# Varying a nanobody against a response regulatory domain-containing protein

The target was a response regulatory domain-containing protein.

Target sequence: MPNKSLRILIADSDNDQALKIERALNQAGYFRVAPLRGNDALKGLRDAKAGVFDLLLISQKMAGGAGVDPAHYHRENAQFCHIRIYQDADALIAHLVAIMKNIDPPERI

Starting nanobody: QLQLVESGGGLVQAGGSMRLSCAASRNVKIEIWGWHRQAPGKQRELVAKIFDRRIFYADSVKGRFTISRDNTKNTVYLQMNSLKVEDTAVYYCAADAFTTQDTYWGQGTQVTVSS

Modelled complex:
């Protein structure tokens, strides 16, 4: 059974993009979804314990632009179990079901 | 330890109204409140969420249910109008305080809508 209590953070300087993603996750049943209040909020989380957040969805712009190496970015941000860097919220949302199945696979108990 | 105490459930006729309440047992700033429900044989679903000034409703309840909060009482409400038999479920409140890693869940309150 998917864990709908996953803690999901959205980092995007474009508030409208972040709200689109939040709404899509809410429609999929995830309620612990919070857009971060600017870049300073993201930086304030750098020293959090490893794995304390389940998923970070971050715009490529906020992650450091087109040249950012996803594996390196994840190593520097180990407080997140999973990180997905996206360019466009609509494209991310189109793949959101597949992304969440990978991170939060259905499980029978 | 933080507990969520739900109230307001019971039996109601189709077309009727009911208001659920959920209060946190301690003075902790709750950032996200959610109302969820689980009908017999179905998965738990998110019914409504309030975060700051943003509100989400599941399509099945839009226009009939209203979520609201009273920060001075650390309480969230769910006003349910025009109730249908398919709204029959155990309703759970949930809370996220951001200062903790855990999600807080109520024990659930039964809502039964009779035809």
């Amino acid at each position: 059974m998917p864990n709908k209590s996953l803690r999901i953070l959205i980092a995007d300087s474009d508030n409208d993009q972040a709200l689109k993603i939040e709404r899509a996750l809410n429609q999929a049943g995830y309620f612990r979804v919070a857009p971060l209040r600017g870049n300073d909020a993201l930086k304030g989380l750098r020293d959090a314990k490893a794995g304390v957040f389940d998923l970070l969805l971050i715009s490529q712009k906020m992650a450091g632009g087109a040249g950012v190496d996803p594996a390196h970015y994840h190593r520097e941000n180990a407080q997140f179990c999973h990180i997905r860097i996206y360019q466009d919220a609509d494209a991310l949302i189109a793949h959101l079901v597949a992304i969440m199945k990978n991170i939060d696979p259905p499980e029978r108990i | 330890q933080l507990q969520l105490v739900e109230s307001g459930g019971g039996l109601v006729q189709a077309g009727g109204s009911m208001r659920l309440s959920c209060a946190a047992s301690r003075n902790v700033k709750i950032e996200i409140w959610g109302w969820h429900r689980q009908a017999p044989g179905k998965q738990r679903e998110l019914v409504a969420k309030i975060f700051d000034r943003r509100i989400f409703y599941a399509d099945s309840v839009k226009g009939r249910f209203t979520i609201s909060r009273d920060n001075t009482k650390n309480t969230v409400y769910l006003q349910m109008n025009s109730l249908k038999v398919e709204d029959t479920a155990v309703y759970y409140c949930a809370a996220d305080a951001f200062t903790t890693q855990d999600t807080y869940w109520g024990q659930g309150t039964q809502v039964t809508v009779s035809s």

All structures and binding outcomes described here were computed, not measured in an experiment.

## Variant 1: K49->Y and F56->Q

With the starting nanobody as the template, the mutations K49->Y and F56->Q were predicted to diminish binding sharply. Binder K49 had formed a salt bridge with target E22, hydrogen-bonded to the backbone of target F31 and V33, and rested against F31. Binder F56 had covered target N26 and Q27. The variant could not be placed reliably, plausibly because tyrosine lacks lysine's charged tip, which can donate several hydrogen bonds. Neither mutation was kept.

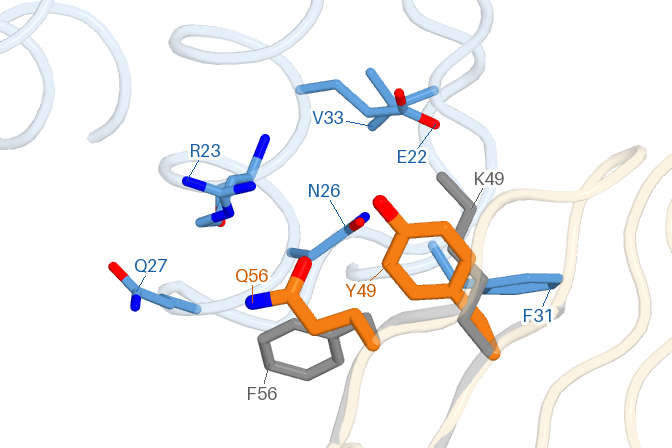
K49->Y and F56->Q overlaid on the template's pose, with old side chains gray, new ones orange, and target residues, including E22, N26, Q27 and F31, blue. Here and below, any dashes link polar atoms that lie close in one sampled model; the discussion ignores those that don't recur across predictions.

## Variant 2: F51->Y and T103->D

The modelled interface improved with F51->Y and T103->D. Binder Y51 lay against target A34 and P35, as phenylalanine had. Binder T103 had touched target F31 and hydrogen-bonded to R32, whereas D103 hydrogen-bonded to target S5 and sat against S5 and R32. Framework residues H36 and W105 also reached target K4. A negative charge may suit the neighbourhood of that arginine, although neither mutation was tested alone. This variant became the template.

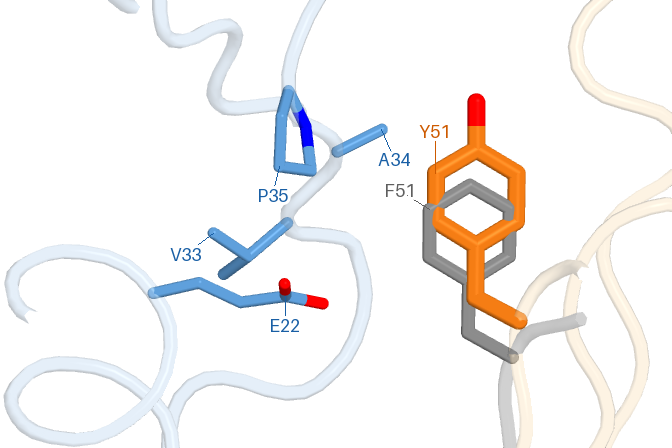
F51->Y beside target E22, V33, A34 and P35.

## Variant 3: K49->L and A95->S

Combining K49->L with A95->S ranked far worse, and the template stood. No dependable binding pose emerged. Binder A95 had only grazed target F31, so the lysine seemed the greater loss: leucine offers a hydrocarbon surface but can neither pair with target E22 nor donate side-chain hydrogen bonds to the target backbone.

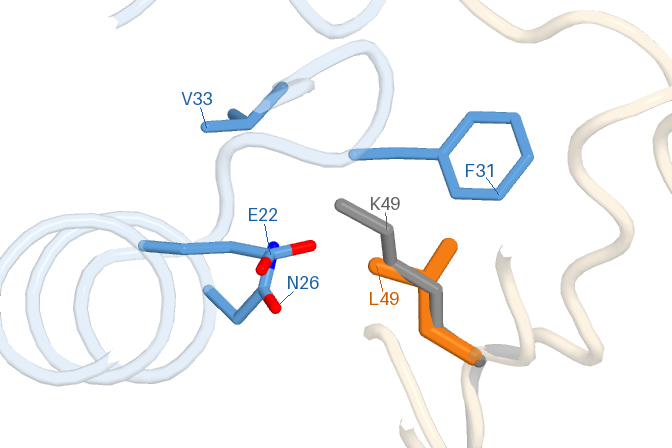
K49->L overlaid on the template's pose, with target E22, N26, F31 and V33.

## Variant 4: Y51->W and A94->M

Predicted affinity was much lower with Y51->W and A94->M, and both were dropped. Binder Y51 had fitted against target A34 and P35, and the small binder A94 against target F31. Both replacements added bulk where the surfaces already met. Crowding was therefore a reasonable explanation, but the modelled complex was too uncertain to confirm it.

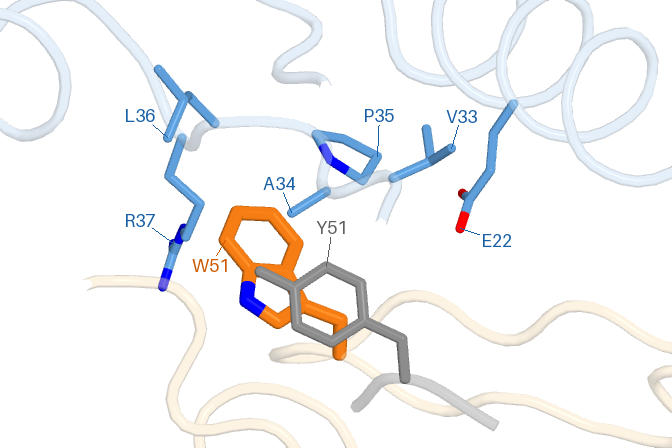
Y51->W near target A34, P35, L36 and R37.

## Variant 5: A94->V and T100->D

A94->V and T100->D made the modelled interface deteriorate severely and were discarded. The variant had no trustworthy pose. Binder T100 had made a backbone hydrogen bond with target R7, a kind of contact that can survive a side-chain swap. A second setback on enlarging binder A94 suggested little spare room beside target F31, though each came with another mutation.

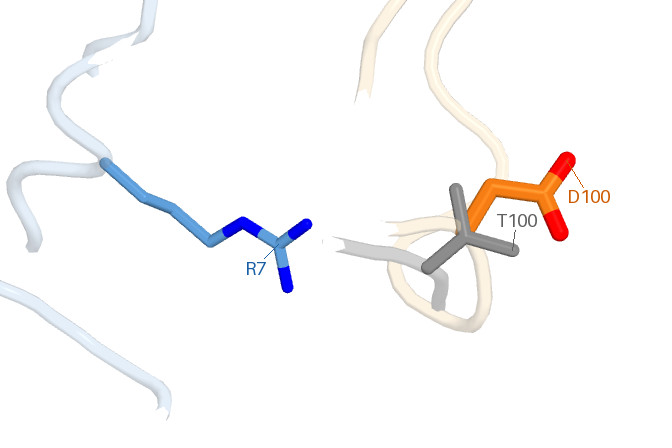
T100->D beside target R7.

## Variant 6: I32->L and T100->Q

The variant carrying I32->L and T100->Q ranked worse and was set aside. Binder L32 kept the contact with target F31 and added R32, but binder Q100 lost the backbone hydrogen bond to target R7 and merely brushed the surface. Binder Q101 also lost its backbone bond to target R32, and the framework let go of target K4. These losses apparently outweighed the gains, which included a hydrogen bond from binder Y51 to the target P35 backbone and contact between binder W105 and target F31.

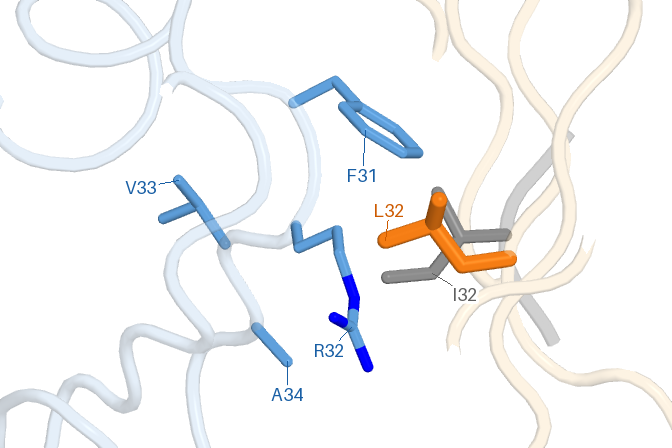
I32->L with target F31, R32, V33 and A34.

## Variant 7: I32->L and K49->R

Pairing I32->L with K49->R was predicted to diminish binding greatly, leaving the template unchanged. L32 had allowed a defined pose in variant 6, but here none was found, which cast suspicion on the arginine. Although still positive, its broad, flat end may not fit where lysine had bridged target E22 and the backbone of target F31 and V33.

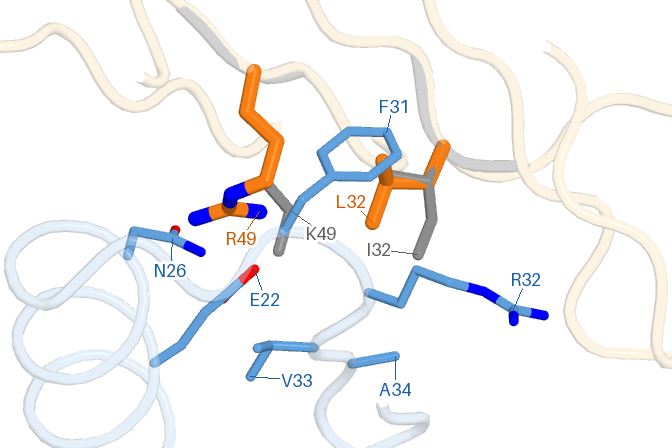
K49->R and I32->L overlaid on the template's pose, near target E22, F31, R32 and V33.

## Variant 8: Y51->F and D52->P

Y51->F together with D52->P ranked far worse and was not retained. The model could not settle on a pose. Phenylalanine at binder position 51 had been workable in the starting design, so proline was the likelier cause. It removed the charge that binder D52 had paired with target R37, and its rigid ring may have distorted CDR2.

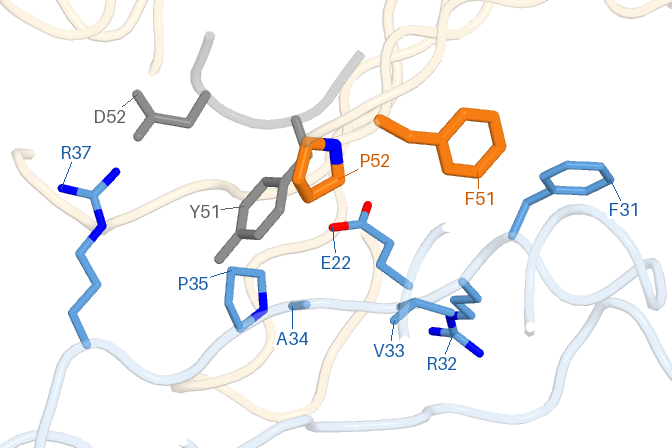
Y51->F and D52->P near target A34, P35 and R37.

## Variant 9: T100->E and D102->R

Predicted affinity was essentially unchanged by T100->E and D102->R, so the template stayed. Binder E100 preserved the backbone hydrogen bond to target R7, and binder R102, like the aspartate, only skimmed target R32. Even a charge reversal seemed tolerable at this loosely engaged position. Binder H36 lost contact with target K4, binder F98 with target L9, and binder K49 its bond to the target F31 backbone, all without evident net cost.

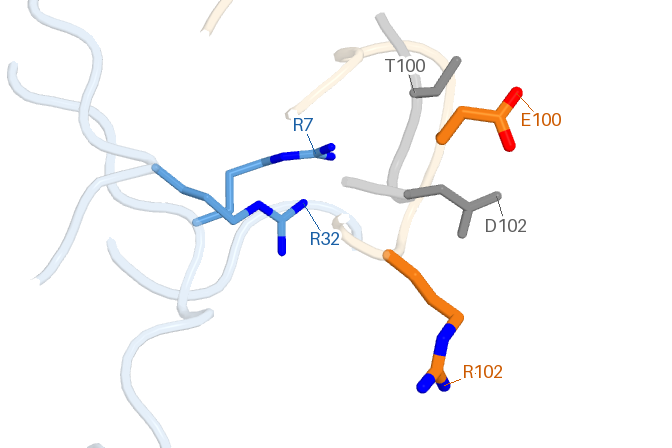
T100->E and D102->R with target R7 and R32.

## Variant 10: Y51->T and D52->W

With Y51->T and D52->W, the modelled interface deteriorated drastically, and the pair was rejected. No credible pose remained to inspect. Threonine was probably too short to replace the ring lying on target A34 and P35, while tryptophan could not reproduce the salt bridge to target R37. Either loss could have been responsible.

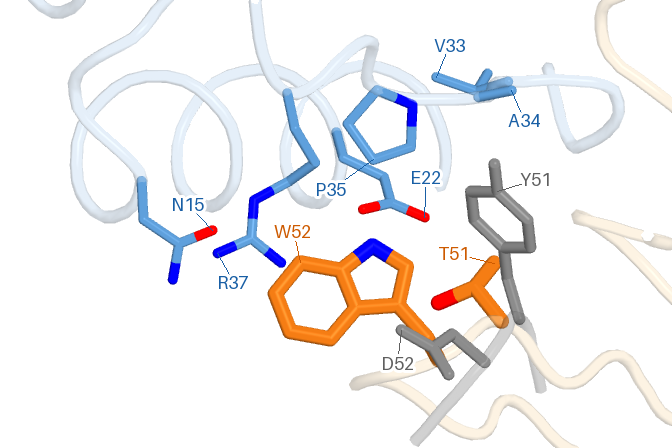
Y51->T and D52->W near target N15, A34, P35 and R37.

## Variant 11: W33->V and Y51->F

W33->V and Y51->F gave much lower predicted affinity and were not carried forward. The contacts did little to explain this: the new pose was unresolved, binder W33 had scarcely met target F31, and binder F51 had been tolerated before. The tryptophan may have supported the nanobody's own loops.

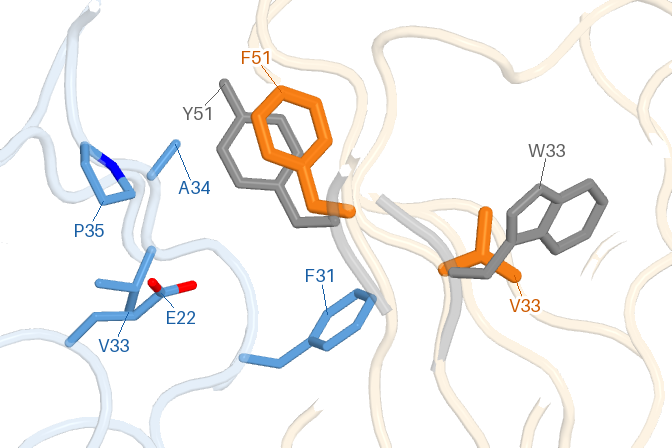
Y51->F and W33->V overlaid on the template's pose, with target F31, A34 and P35.

## Variant 12: G34->H and T99->K

Introducing G34->H and T99->K produced a variant that ranked far worse, and the template was kept. Binder G34 had made only glancing contact with target F31, as had binder T99 with target R7. Glycine can matter by leaving space, and histidine may have filled room needed by the target's ring. Without a reliable pose, repulsion between the new lysine and target R7 also remained possible.

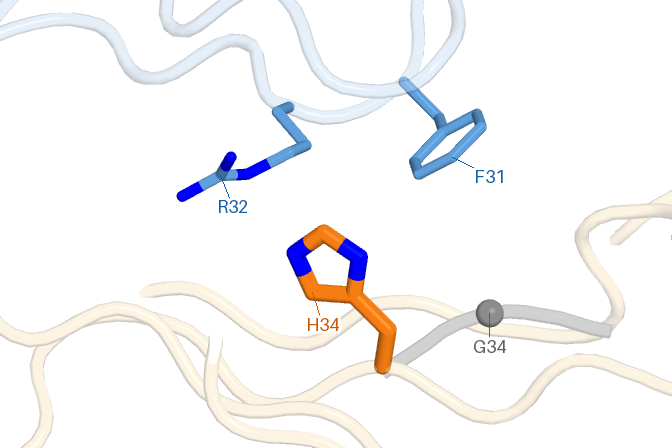
G34->H beside target F31 and R32.

## Variant 13: Y51->K and F56->W

Y51->K and F56->W were predicted to diminish binding steeply, and neither was adopted. The complex could not be modelled with confidence. Lysine put a charge where a ring had met the nonpolar target residues A34 and P35, and tryptophan may have been too large for the spot over target N26 and Q27.

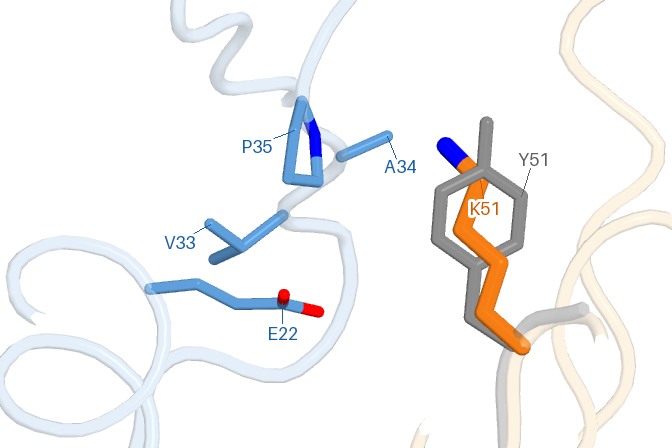
Y51->K overlaid on the template's pose, near target E22, A34 and P35.

## Variant 14: I55->T and F98->I

I55->T and F98->I were predicted to boost binding, and both entered the template. Binder position 55 had no lasting target contact before or after. Binder F98 had touched target L9 and A34 and made a backbone hydrogen bond to R7, while I98 retained only the A34 contact. Binder L46 gained target G29, but binder R54 left target P35 and the framework left target K4. The contacts thus did not explain the gain.

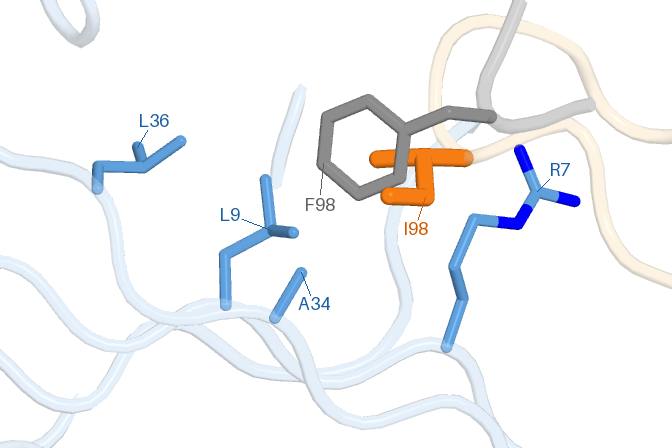
F98->I among target R7, L9, A34 and L36.

## Variant 15: R54->Y and T99->S

Against the new template, R54->Y with T99->S ranked far worse and was dropped. Binder R54 had leaned on target L19 and formed a salt bridge with target E22, while binder T99 had hardly reached target F53. The variant found no convincing pose, most plausibly because tyrosine could not supply the positive charge beside that glutamate.

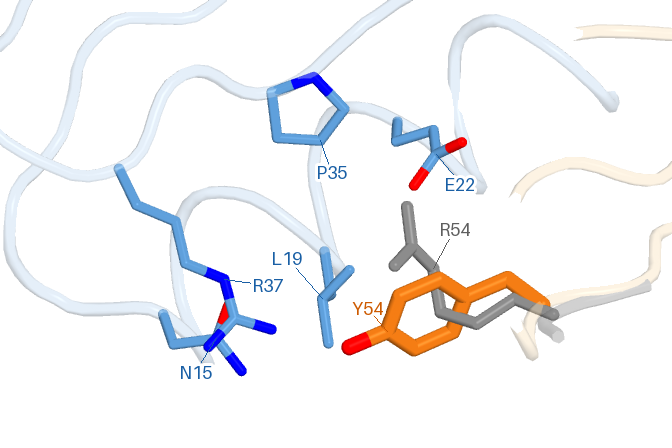
R54->Y overlaid on the template's pose, with target L19, E22 and P35.

## Variant 16: D96->A and I98->G

Predicted affinity was lower after D96->A and I98->G, so neither was kept. Binder A96 still touched target R32 but lacked the salt bridge, and binder G98 gave up target A34, only brushing R32. Binder Y51 also slipped off target P35, and binder T100 lost its backbone bond to target R7. Trimming both side chains may have loosened CDR3 as a whole.

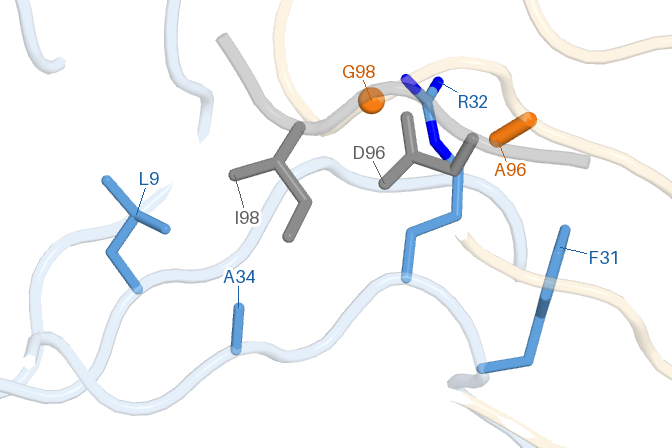
D96->A and I98->G near target L9, F31, R32 and A34.

## Variant 17: F56->H and T99->F

The modelled interface deteriorated with F56->H and T99->F, and the template remained. Binder H56 stayed on target N26 and Q27 and hydrogen-bonded to the N26 backbone. Binder F99 reached target L36 and L45, and binder K49 gained a hydrogen bond to target N26. However, binder L46 lost target N26, and binder D103 its bond to target S5. The new contacts apparently did not repay these losses or the cost of burying polar groups.

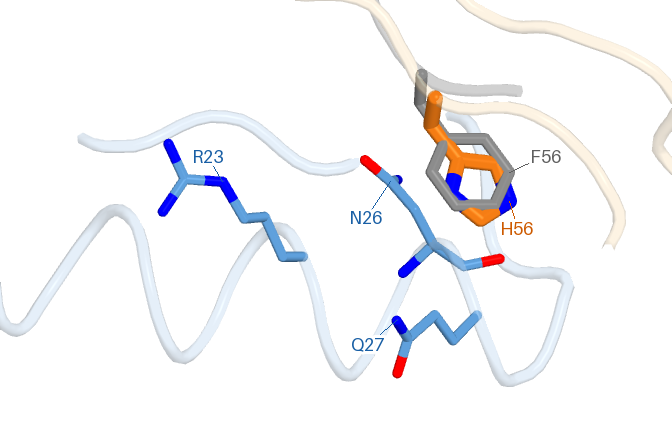
F56->H beside target R23, N26 and Q27.

## Variant 18: F56->L and T100->Q

F56->L combined with T100->Q ranked far worse and was discarded. No clear pose was obtained. Q100 had come with a milder setback in variant 6, on an earlier template, so leucine probably contributed here. A flat ring may cover the amide side chains of target N26 and Q27 better than a branched chain can.

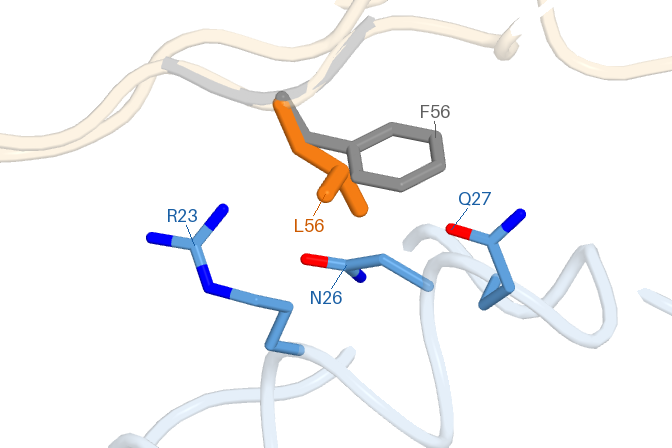
F56->L overlaid on the template's pose, with target R23, N26 and Q27.

## Variant 19: A97->Q and T100->E

Predicted affinity was higher with A97->Q and T100->E, and both were kept. Binder position 97 made no persistent target contact in either form. At binder position 100, the backbone hydrogen bond moved from target R7 to R32, while binder I32 lost contact with target R32. Glutamate may suit these nearby arginines, but it had brought no net gain alongside D102->R in variant 9, so an effect of Q97 on loop shape was also possible.

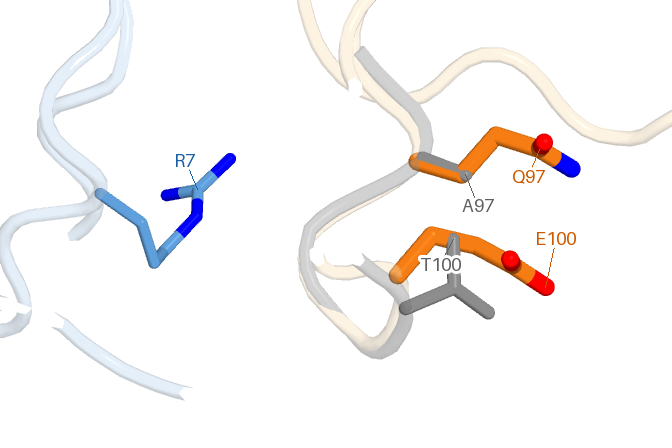
T100->E and A97->Q with target R7.

## The design with F51->Y, I55->T, A97->Q, F98->I, T100->E and T103->D

Variant 19 was the best design overall and ranked far better than the start. Its interface was predicted with moderate confidence.

Final nanobody: QLQLVESGGGLVQAGGSMRLSCAASRNVKIEIWGWHRQAPGKQRELVAKIYDRRTFYADSVKGRFTISRDNTKNTVYLQMNSLKVEDTAVYYCAADQITEQDDYWGQGTQVTVSS

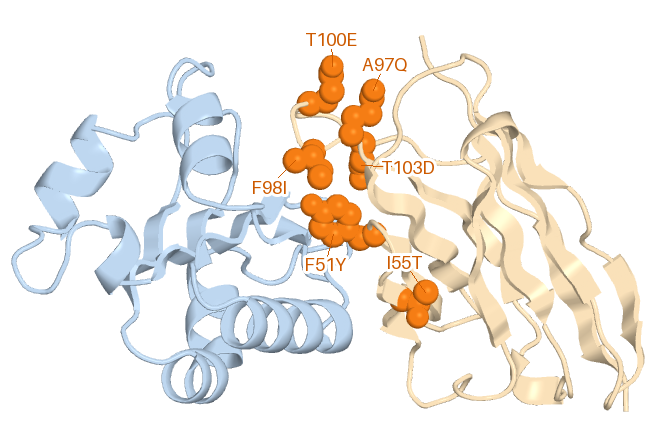
The whole final complex, with the target pale blue, the binder pale orange, and side chains that differ from the start as orange spheres.

## What the predictions favored

The predictions favored a close fit around target F31, provided by binder I32, H36, L46, K49, A94 and W105. In CDR2, they favored K49 and R54 facing target E22, an acidic residue at 52 for target R37, a tyrosine or phenylalanine ring at 51 over target A34 and P35, and phenylalanine at 56 over target N26 and Q27.

In CDR3, the best-ranked design met the target's arginines with an acidic loop. Binder D96 paired with target R7 and R32, binder D103 hydrogen-bonded to target S5, and binder I98, E100 and Q101 made backbone hydrogen bonds with those arginines. The hydrophobic side chain of I98 also rested on target A34.

Because mutations came in pairs, lessons about single positions remained inferences. The predictions argued most consistently against replacing binder K49, even with arginine, or F56. They also disfavored enlarging binder G34 or A94, shrinking W33, and removing the charges of D52, R54 or D96.